The surface covered by this antibody Fv centers on a helical stretch of its target, a DUF1064 domain-containing protein. Charged side chains surround an exposed leucine and tryptophan there, and neighboring loops and a strand extend the patch. All structures here are models, and each effect on binding is a prediction drawn from them, not a measurement.

Target: MFFTRKNKYGNKKIKTANNGSFDSKLELSHYEQLLWLEKAKKIKDLQRQVSIKLAKSPKCRIVYKADFVFYDIENKEWVVMDSKGFVTDSFRLKKAWLLDNFTNFRFEIVYKNKQDVEYPYSDDGINFEDYIKNYKKL

Starting Fv: VH: EVQLVQSGAEVKKPGASVKVSCKASGYTFTGHVIHWVRQAPGQGLEWIGGIIVSERYGFYRRKFQGRVTMTADTSTSTVYMELSSLRSEDTAVYYCARSAGSSLDFDYWGQGTLVTVSS VL: DVQVTQSPSSLSASVGDRVTITCRSSESVTSSIGESALSWYLHKPGKAPQLLIYEASNRASGVPDRFSGSGSGTDFTLTISSLQPEDFATYYCQQYLKLPFTFGQGTKVEIK

The two are predicted to dock like this:
């Protein structure tokens, strides 16, 4: 890996001239890997810092902020991916909310040395493909 | 020493409101969700809702939606639950509880606050 | 909402008895990675509830090893291997996979 952070309380933002700022070296490392996969046509439609509204109300201000969203070409599914140095209680609740309310995607948390892959809790919810195709970054 | 210390017992008339406080200590207040659970006399435990402290965002069980508001004051590490339009069936012991950072179970609870609603 | 039902509603037992309480949910509370979002609490009148078991089988800090939890999916069990005087209480299971979080109706364990 290019740069690795081990301090779970010491995450620092990293700025690059071409890609904006990142919350940690881990996030930057994962982004560079995803860019390679996009060039290799393994994924497409890579987006950063995607805010997903967790409730249907137009007034909803609670969001799940995903580090990355992309389409996995090989597995034919959308992916919501986070790079995490540590997991907070609010993150866990927001993740559960996301998995309960949306369908047609897989969720990945990628740590330094492992990843967790989860799927939506049911088939009835907001189709993530429809959501993301109409997404306007705020 | 994680502690959740609640405000004292309240006696209210139907139609009034009550605001119960829950002061947290011994951990990073903004790193956890605070939940509220009640127990009416002779009944089991009932989840009311919770608040994501870092977001100041309350989320509530549907039966309480519109009557309950949860807020947080980070300067005093205190969460508040306000329940309005009180009815006699709202008589209960109200508990605050912290979710455990590694999972969403409730690892520490306040001592409880008795709210009595009577004419 | 995920319905959670305990059995039995009450039981009488003597000190030293093995006690088993079951909890059944109306839909699976085990995630796709195999984590079971089910906890058990002990509750005595006038006291705060006390966490015993989380994630179906993990004992909370300070909980004696006579308490054990097992199960997955929709069926879960709390076992007290040798009942002690301080264990006479009401026990609740709770699911925390989906909102709203829901408790079982409780199981009262009384001295025979």

Numbering runs sequentially along each chain, with no antibody scheme. Binder residues carry the prefix VH or VL, and unprefixed residues belong to the target. At the start, the VH loops meet Asp89, Arg92, Leu93, Lys94 and Trp97 on the helix and reach across to Ile62. The VL loops share Leu93 and Trp97 and extend to Asp100, Glu118, Tyr119 and Tyr121. Each variant is made from the current lead, initially this Fv, and compared with it.

The first mutation, VH H32Y, replaces a CDR-H1 histidine that only grazes Asp89. The variant ranks lower and is set aside. It cannot be placed reliably on the target, so the cause is uncertain, although the larger ring may be hard to accommodate.

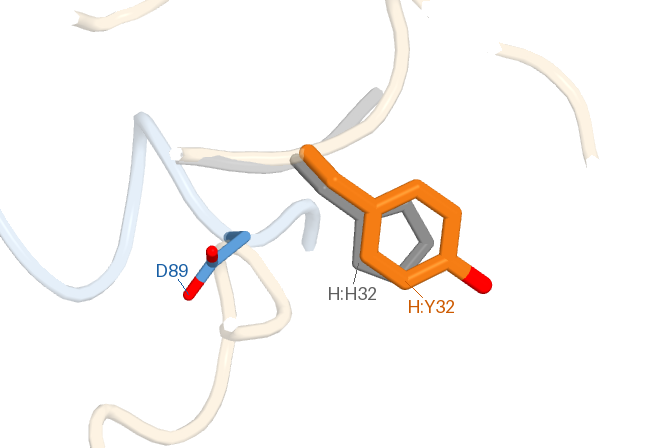
VH H32Y overlaid on the earlier pose near Asp89, with the old side chain gray, the new one orange and the target blue. Dashes in these pictures mark polar contacts in a single prediction; a bond that most other predictions lack is treated as absent in the text.

In CDR-L3, VL K98R alters a lysine that rests against Asp100 and Tyr121. The mutation is computed to be favorable, and the variant becomes the current lead. Arginine keeps the Tyr121 contact and forms a salt bridge with Asp100. Since the charge is unchanged, the gain probably reflects the reach and shape of the guanidinium group, which pairs well with a carboxylate.

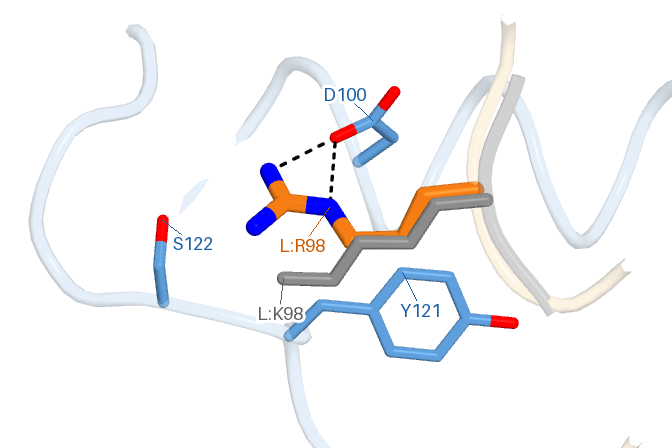
VL K98R with Asp100, Tyr121 and Ser122.

Next door, VL L97V shortens a leucine that also lies against Tyr121. This variant ranks far lower, and the leucine stays. No dependable pose emerges, but valine, which branches close to the backbone, may fall short of the tyrosine ring or disturb the loop.

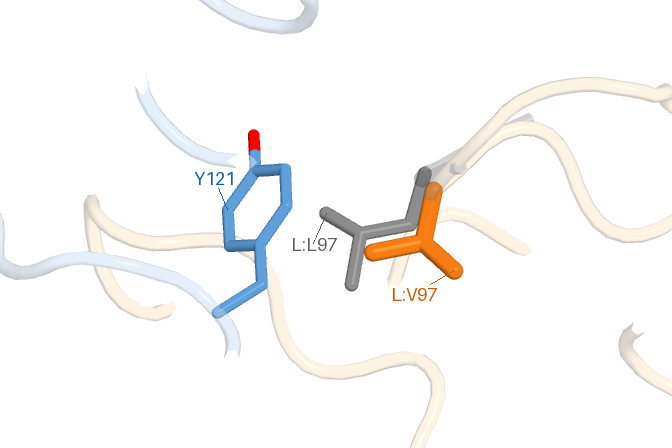
VL L97V superimposed on the earlier pose beside Tyr121.

VL S32V changes a CDR-L1 serine that touches Tyr119 and hydrogen-bonds to its backbone. The computed effect is strongly unfavorable, and the mutation is dropped. The modeled complex is too uncertain to show new contacts, but valine has no hydroxyl to offer the target backbone, a plausible reason for the loss.

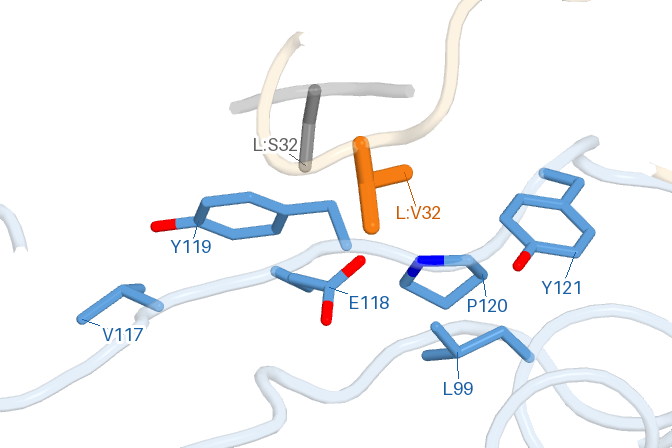
VL S32V laid onto the earlier pose, near Val117, Glu118, Tyr119 and Tyr121.

In CDR-H3, VH Ser99 hydrogen-bonds to Asp89, and VH S99H puts an imidazole in its place. The result ranks far lower than the current lead and has no trustworthy pose. Histidine can also donate a hydrogen bond, so the difficulty may lie in fitting a ring where a small hydroxyl meets the carboxylate.

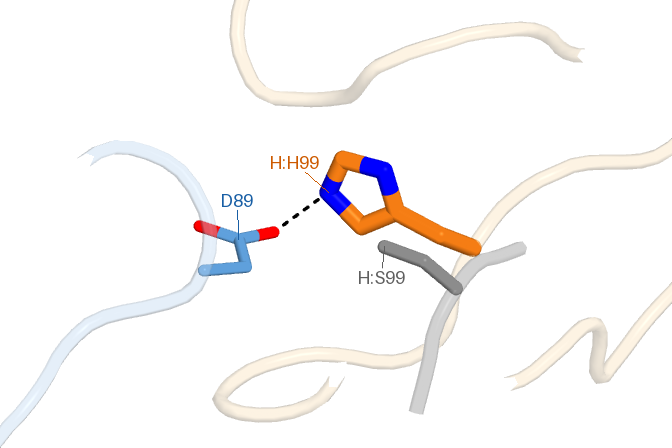
VH S99H with Asp89.

VL L97K returns to the CDR-L3 leucine beside Tyr121, this time with a long, charged side chain. It ranks higher and joins VL K98R in the current lead. Lysine still leans on Tyr121, presumably through its methylene groups, offering a reach that valine lacks and a positive charge near Glu118. Contacts also shift elsewhere: VH Val33 meets Ser90, VH Ser99 settles against Asp89, and VH Gly101 forms a backbone-to-backbone hydrogen bond with Asp89, while VH Glu55 loses its packing against Lys94. The benefit may therefore be partly indirect.

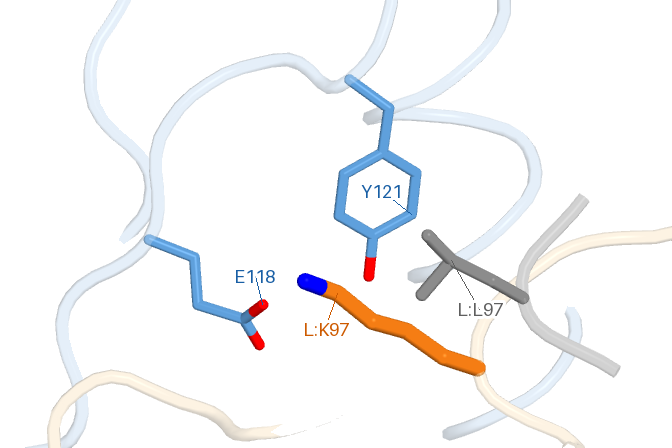
VL L97K with Glu118 and Tyr121.

VH S102N acts on a CDR-H3 serine whose backbone hydrogen-bonds to Arg92. The ranking is about the same, so serine is retained. Asparagine makes the same bond, as is reasonable for an interaction that uses the main chain.

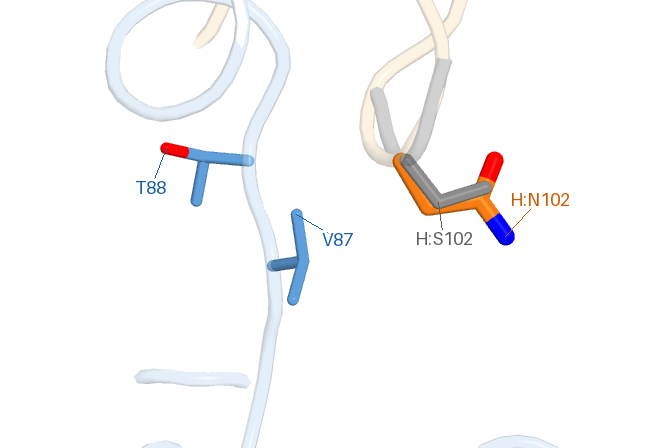
VH S102N with Val87 and Thr88.

VH V33K introduces lysine in CDR-H1, where valine sits against Asp89 and Ser90 and bonds to Asp89 through its own backbone. This mutation is computed to be highly unfavorable and is not kept. Without a credible pose the explanation is tentative, but a long, charged chain may not fit where compact valine does, even with an aspartate nearby.

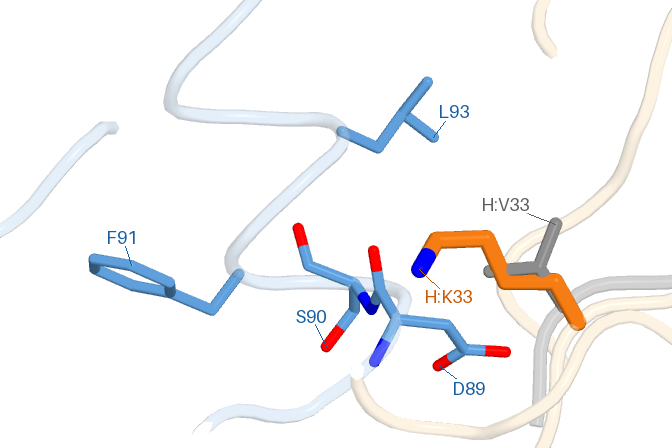
VH V33K overlaid on the earlier pose, with Asp89, Ser90, Phe91 and Leu93.

In the current lead, VL Ile33 of CDR-L1 contacts Asp116 on the target strand, and VL I33Y makes it aromatic. The computed effect is neutral, leaving the lead unchanged. Tyrosine lies against the same aspartate, which suggests room for a ring but little reward for one.

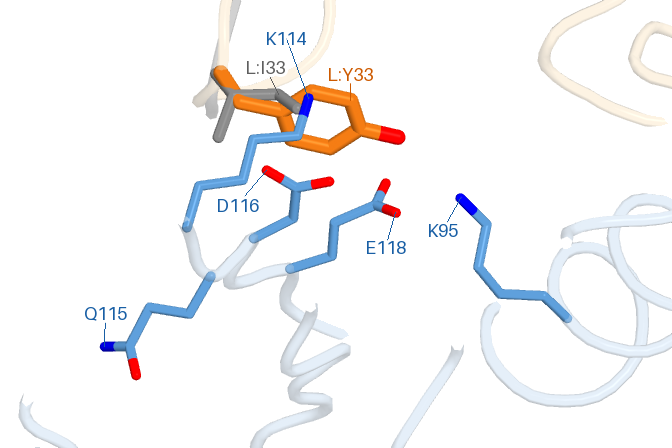
VL I33Y with Lys95, Lys114, Gln115, Asp116 and Glu118.

VL S32F revisits the adjacent serine, whose hydrogen bond now goes to the backbone of Val117. The variant ranks far lower and is discarded. Its placement is unresolved, but phenylalanine cannot make that side-chain bond and probably crowds the strand as well.

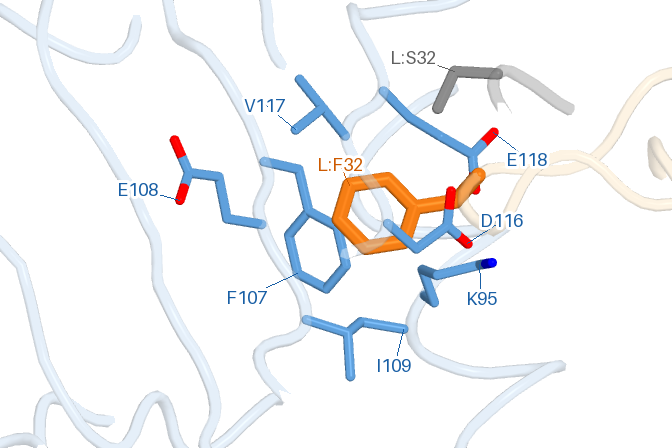
VL S32F superimposed on the earlier pose, among residues including Lys95, Asp116, Val117 and Glu118.

With VL S32I, the same serine bonded to Val117 gives way to a branched aliphatic residue. This too is computed to be strongly unfavorable, and serine remains. Isoleucine does rest against Val117, but the hydrogen bond is gone. Together, the valine, phenylalanine and isoleucine variants suggest that nonpolar bulk cannot replace a small polar group facing the target backbone.

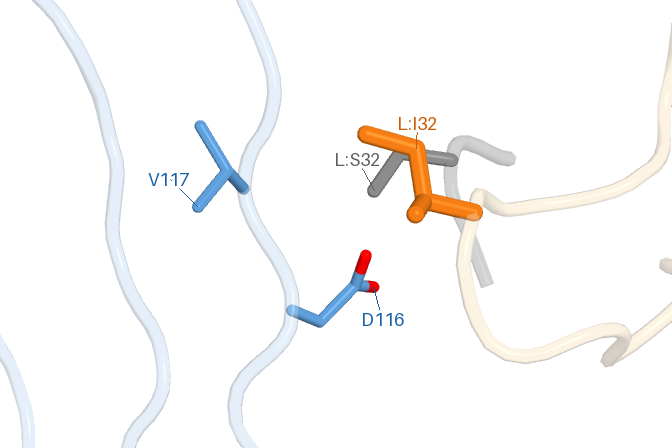
VL S32I with Asp116 and Val117.

VH A100S adds a hydroxyl to a CDR-H3 alanine in marginal contact with Asp89. The variant ranks about level with the current lead and is not adopted. Serine engages Asp89 no more closely. Elsewhere, Lys114 gains a contact with VL Ile33 and a salt bridge with VL Glu35, yet these bring no evident advantage.

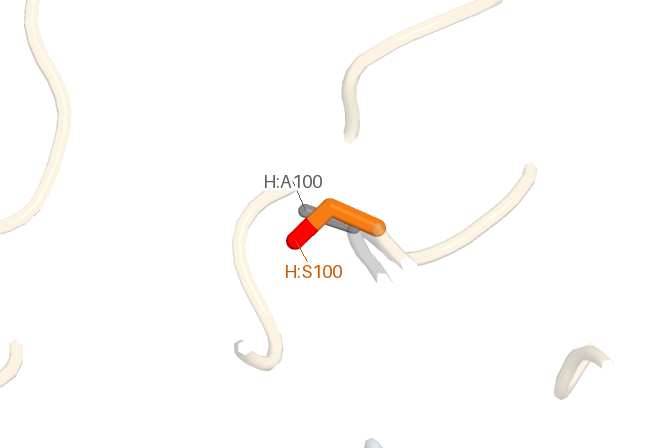
VH A100S, with no target residue near enough to be drawn.

In CDR-H2, VH Y57H substitutes a smaller ring for a tyrosine that touches Ile62 and Trp97. The variant ranks higher and becomes the current lead. Histidine keeps only the Ile62 contact, while VH Val33 gains Leu93 and VH Ile52 gains Ser90 and Lys94. Meanwhile, VL Lys97 stops packing against Tyr121, and VL Arg98 loses its salt bridge to Asp100. The smaller ring may let VH settle more closely on the helix, although this mix of gains and losses does not establish a cause.

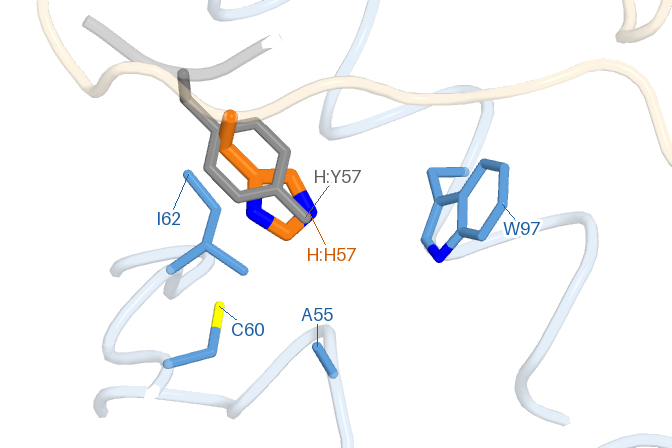
VH Y57H with Ala55, Cys60, Ile62 and Trp97.

VL L99I moves the branch point of a CDR-L3 leucine that covers Leu93, Ala96 and Trp97. The ranking hardly moves, and leucine is kept. Isoleucine holds Ala96 and Trp97 but trades Leu93 for Asp100, apparently an even exchange.

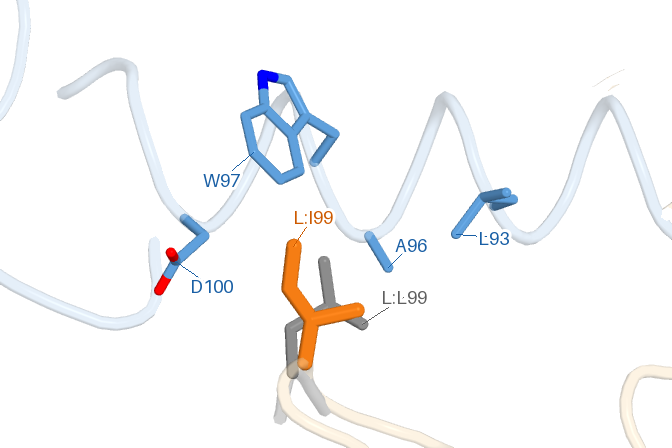
VL L99I with Leu93, Ala96, Trp97 and Asp100.

The best design overall combines VH Y57H with VL L97K/K98R. It ranks far higher than the starting Fv, and its interface is modeled with confidence.

Final Fv: VH: EVQLVQSGAEVKKPGASVKVSCKASGYTFTGHVIHWVRQAPGQGLEWIGGIIVSERHGFYRRKFQGRVTMTADTSTSTVYMELSSLRSEDTAVYYCARSAGSSLDFDYWGQGTLVTVSS VL: DVQVTQSPSSLSASVGDRVTITCRSSESVTSSIGESALSWYLHKPGKAPQLLIYEASNRASGVPDRFSGSGSGTDFTLTISSLQPEDFATYYCQQYKRLPFTFGQGTKVEIK

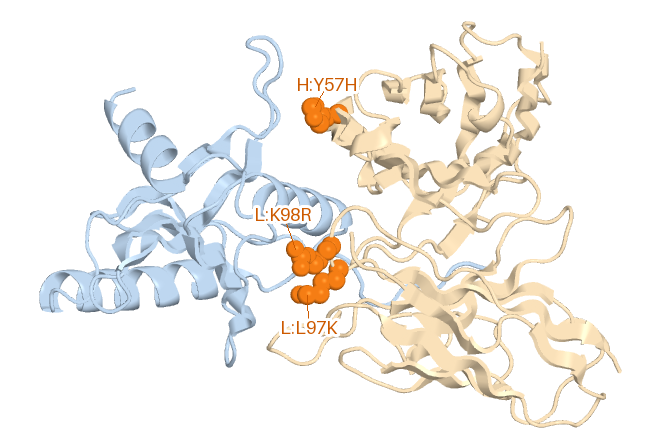
The whole final complex, with the target pale blue, the binder pale orange and side chains that differ from the start as orange spheres.

The predictions favor a binder that covers the nonpolar face of the helix and satisfies the polar groups around it. In the final model, VH Val33, VH Ile52, VH Phe59, VH Leu104, VL Leu99 and VL Phe101 gather on Leu93, with VH Phe59 and VL Leu99 also covering Trp97. Asp89 takes hydrogen bonds from VH Ser99 and from the backbones of VH Val33 and VH Gly101. Acidic side chains answer the basic ones, VH Glu55 pairing with Lys94 and VL Glu35 with Arg92.

Toward the edges, the models favor histidine over tyrosine at VH 57, beside Ile62, and long basic side chains in CDR-L3. There VL Lys97 ends in a salt bridge with Glu118, and VL Arg98 lies against Tyr121 and bonds to its backbone. VL 32 appears to need a small hydrogen-bonding residue, with serine engaging Asp116 and the Val117 backbone.

The mutations tried at VH 100, VH 102, VL 33 and VL 99 are tolerated without predicted gain. The changes to avoid, by these predictions, are nonpolar replacements for VL Ser32, a short branched residue at VL 97, and the larger side chains tried around Asp89: tyrosine at VH 32 and, above all, lysine at VH 33 or histidine at VH 99.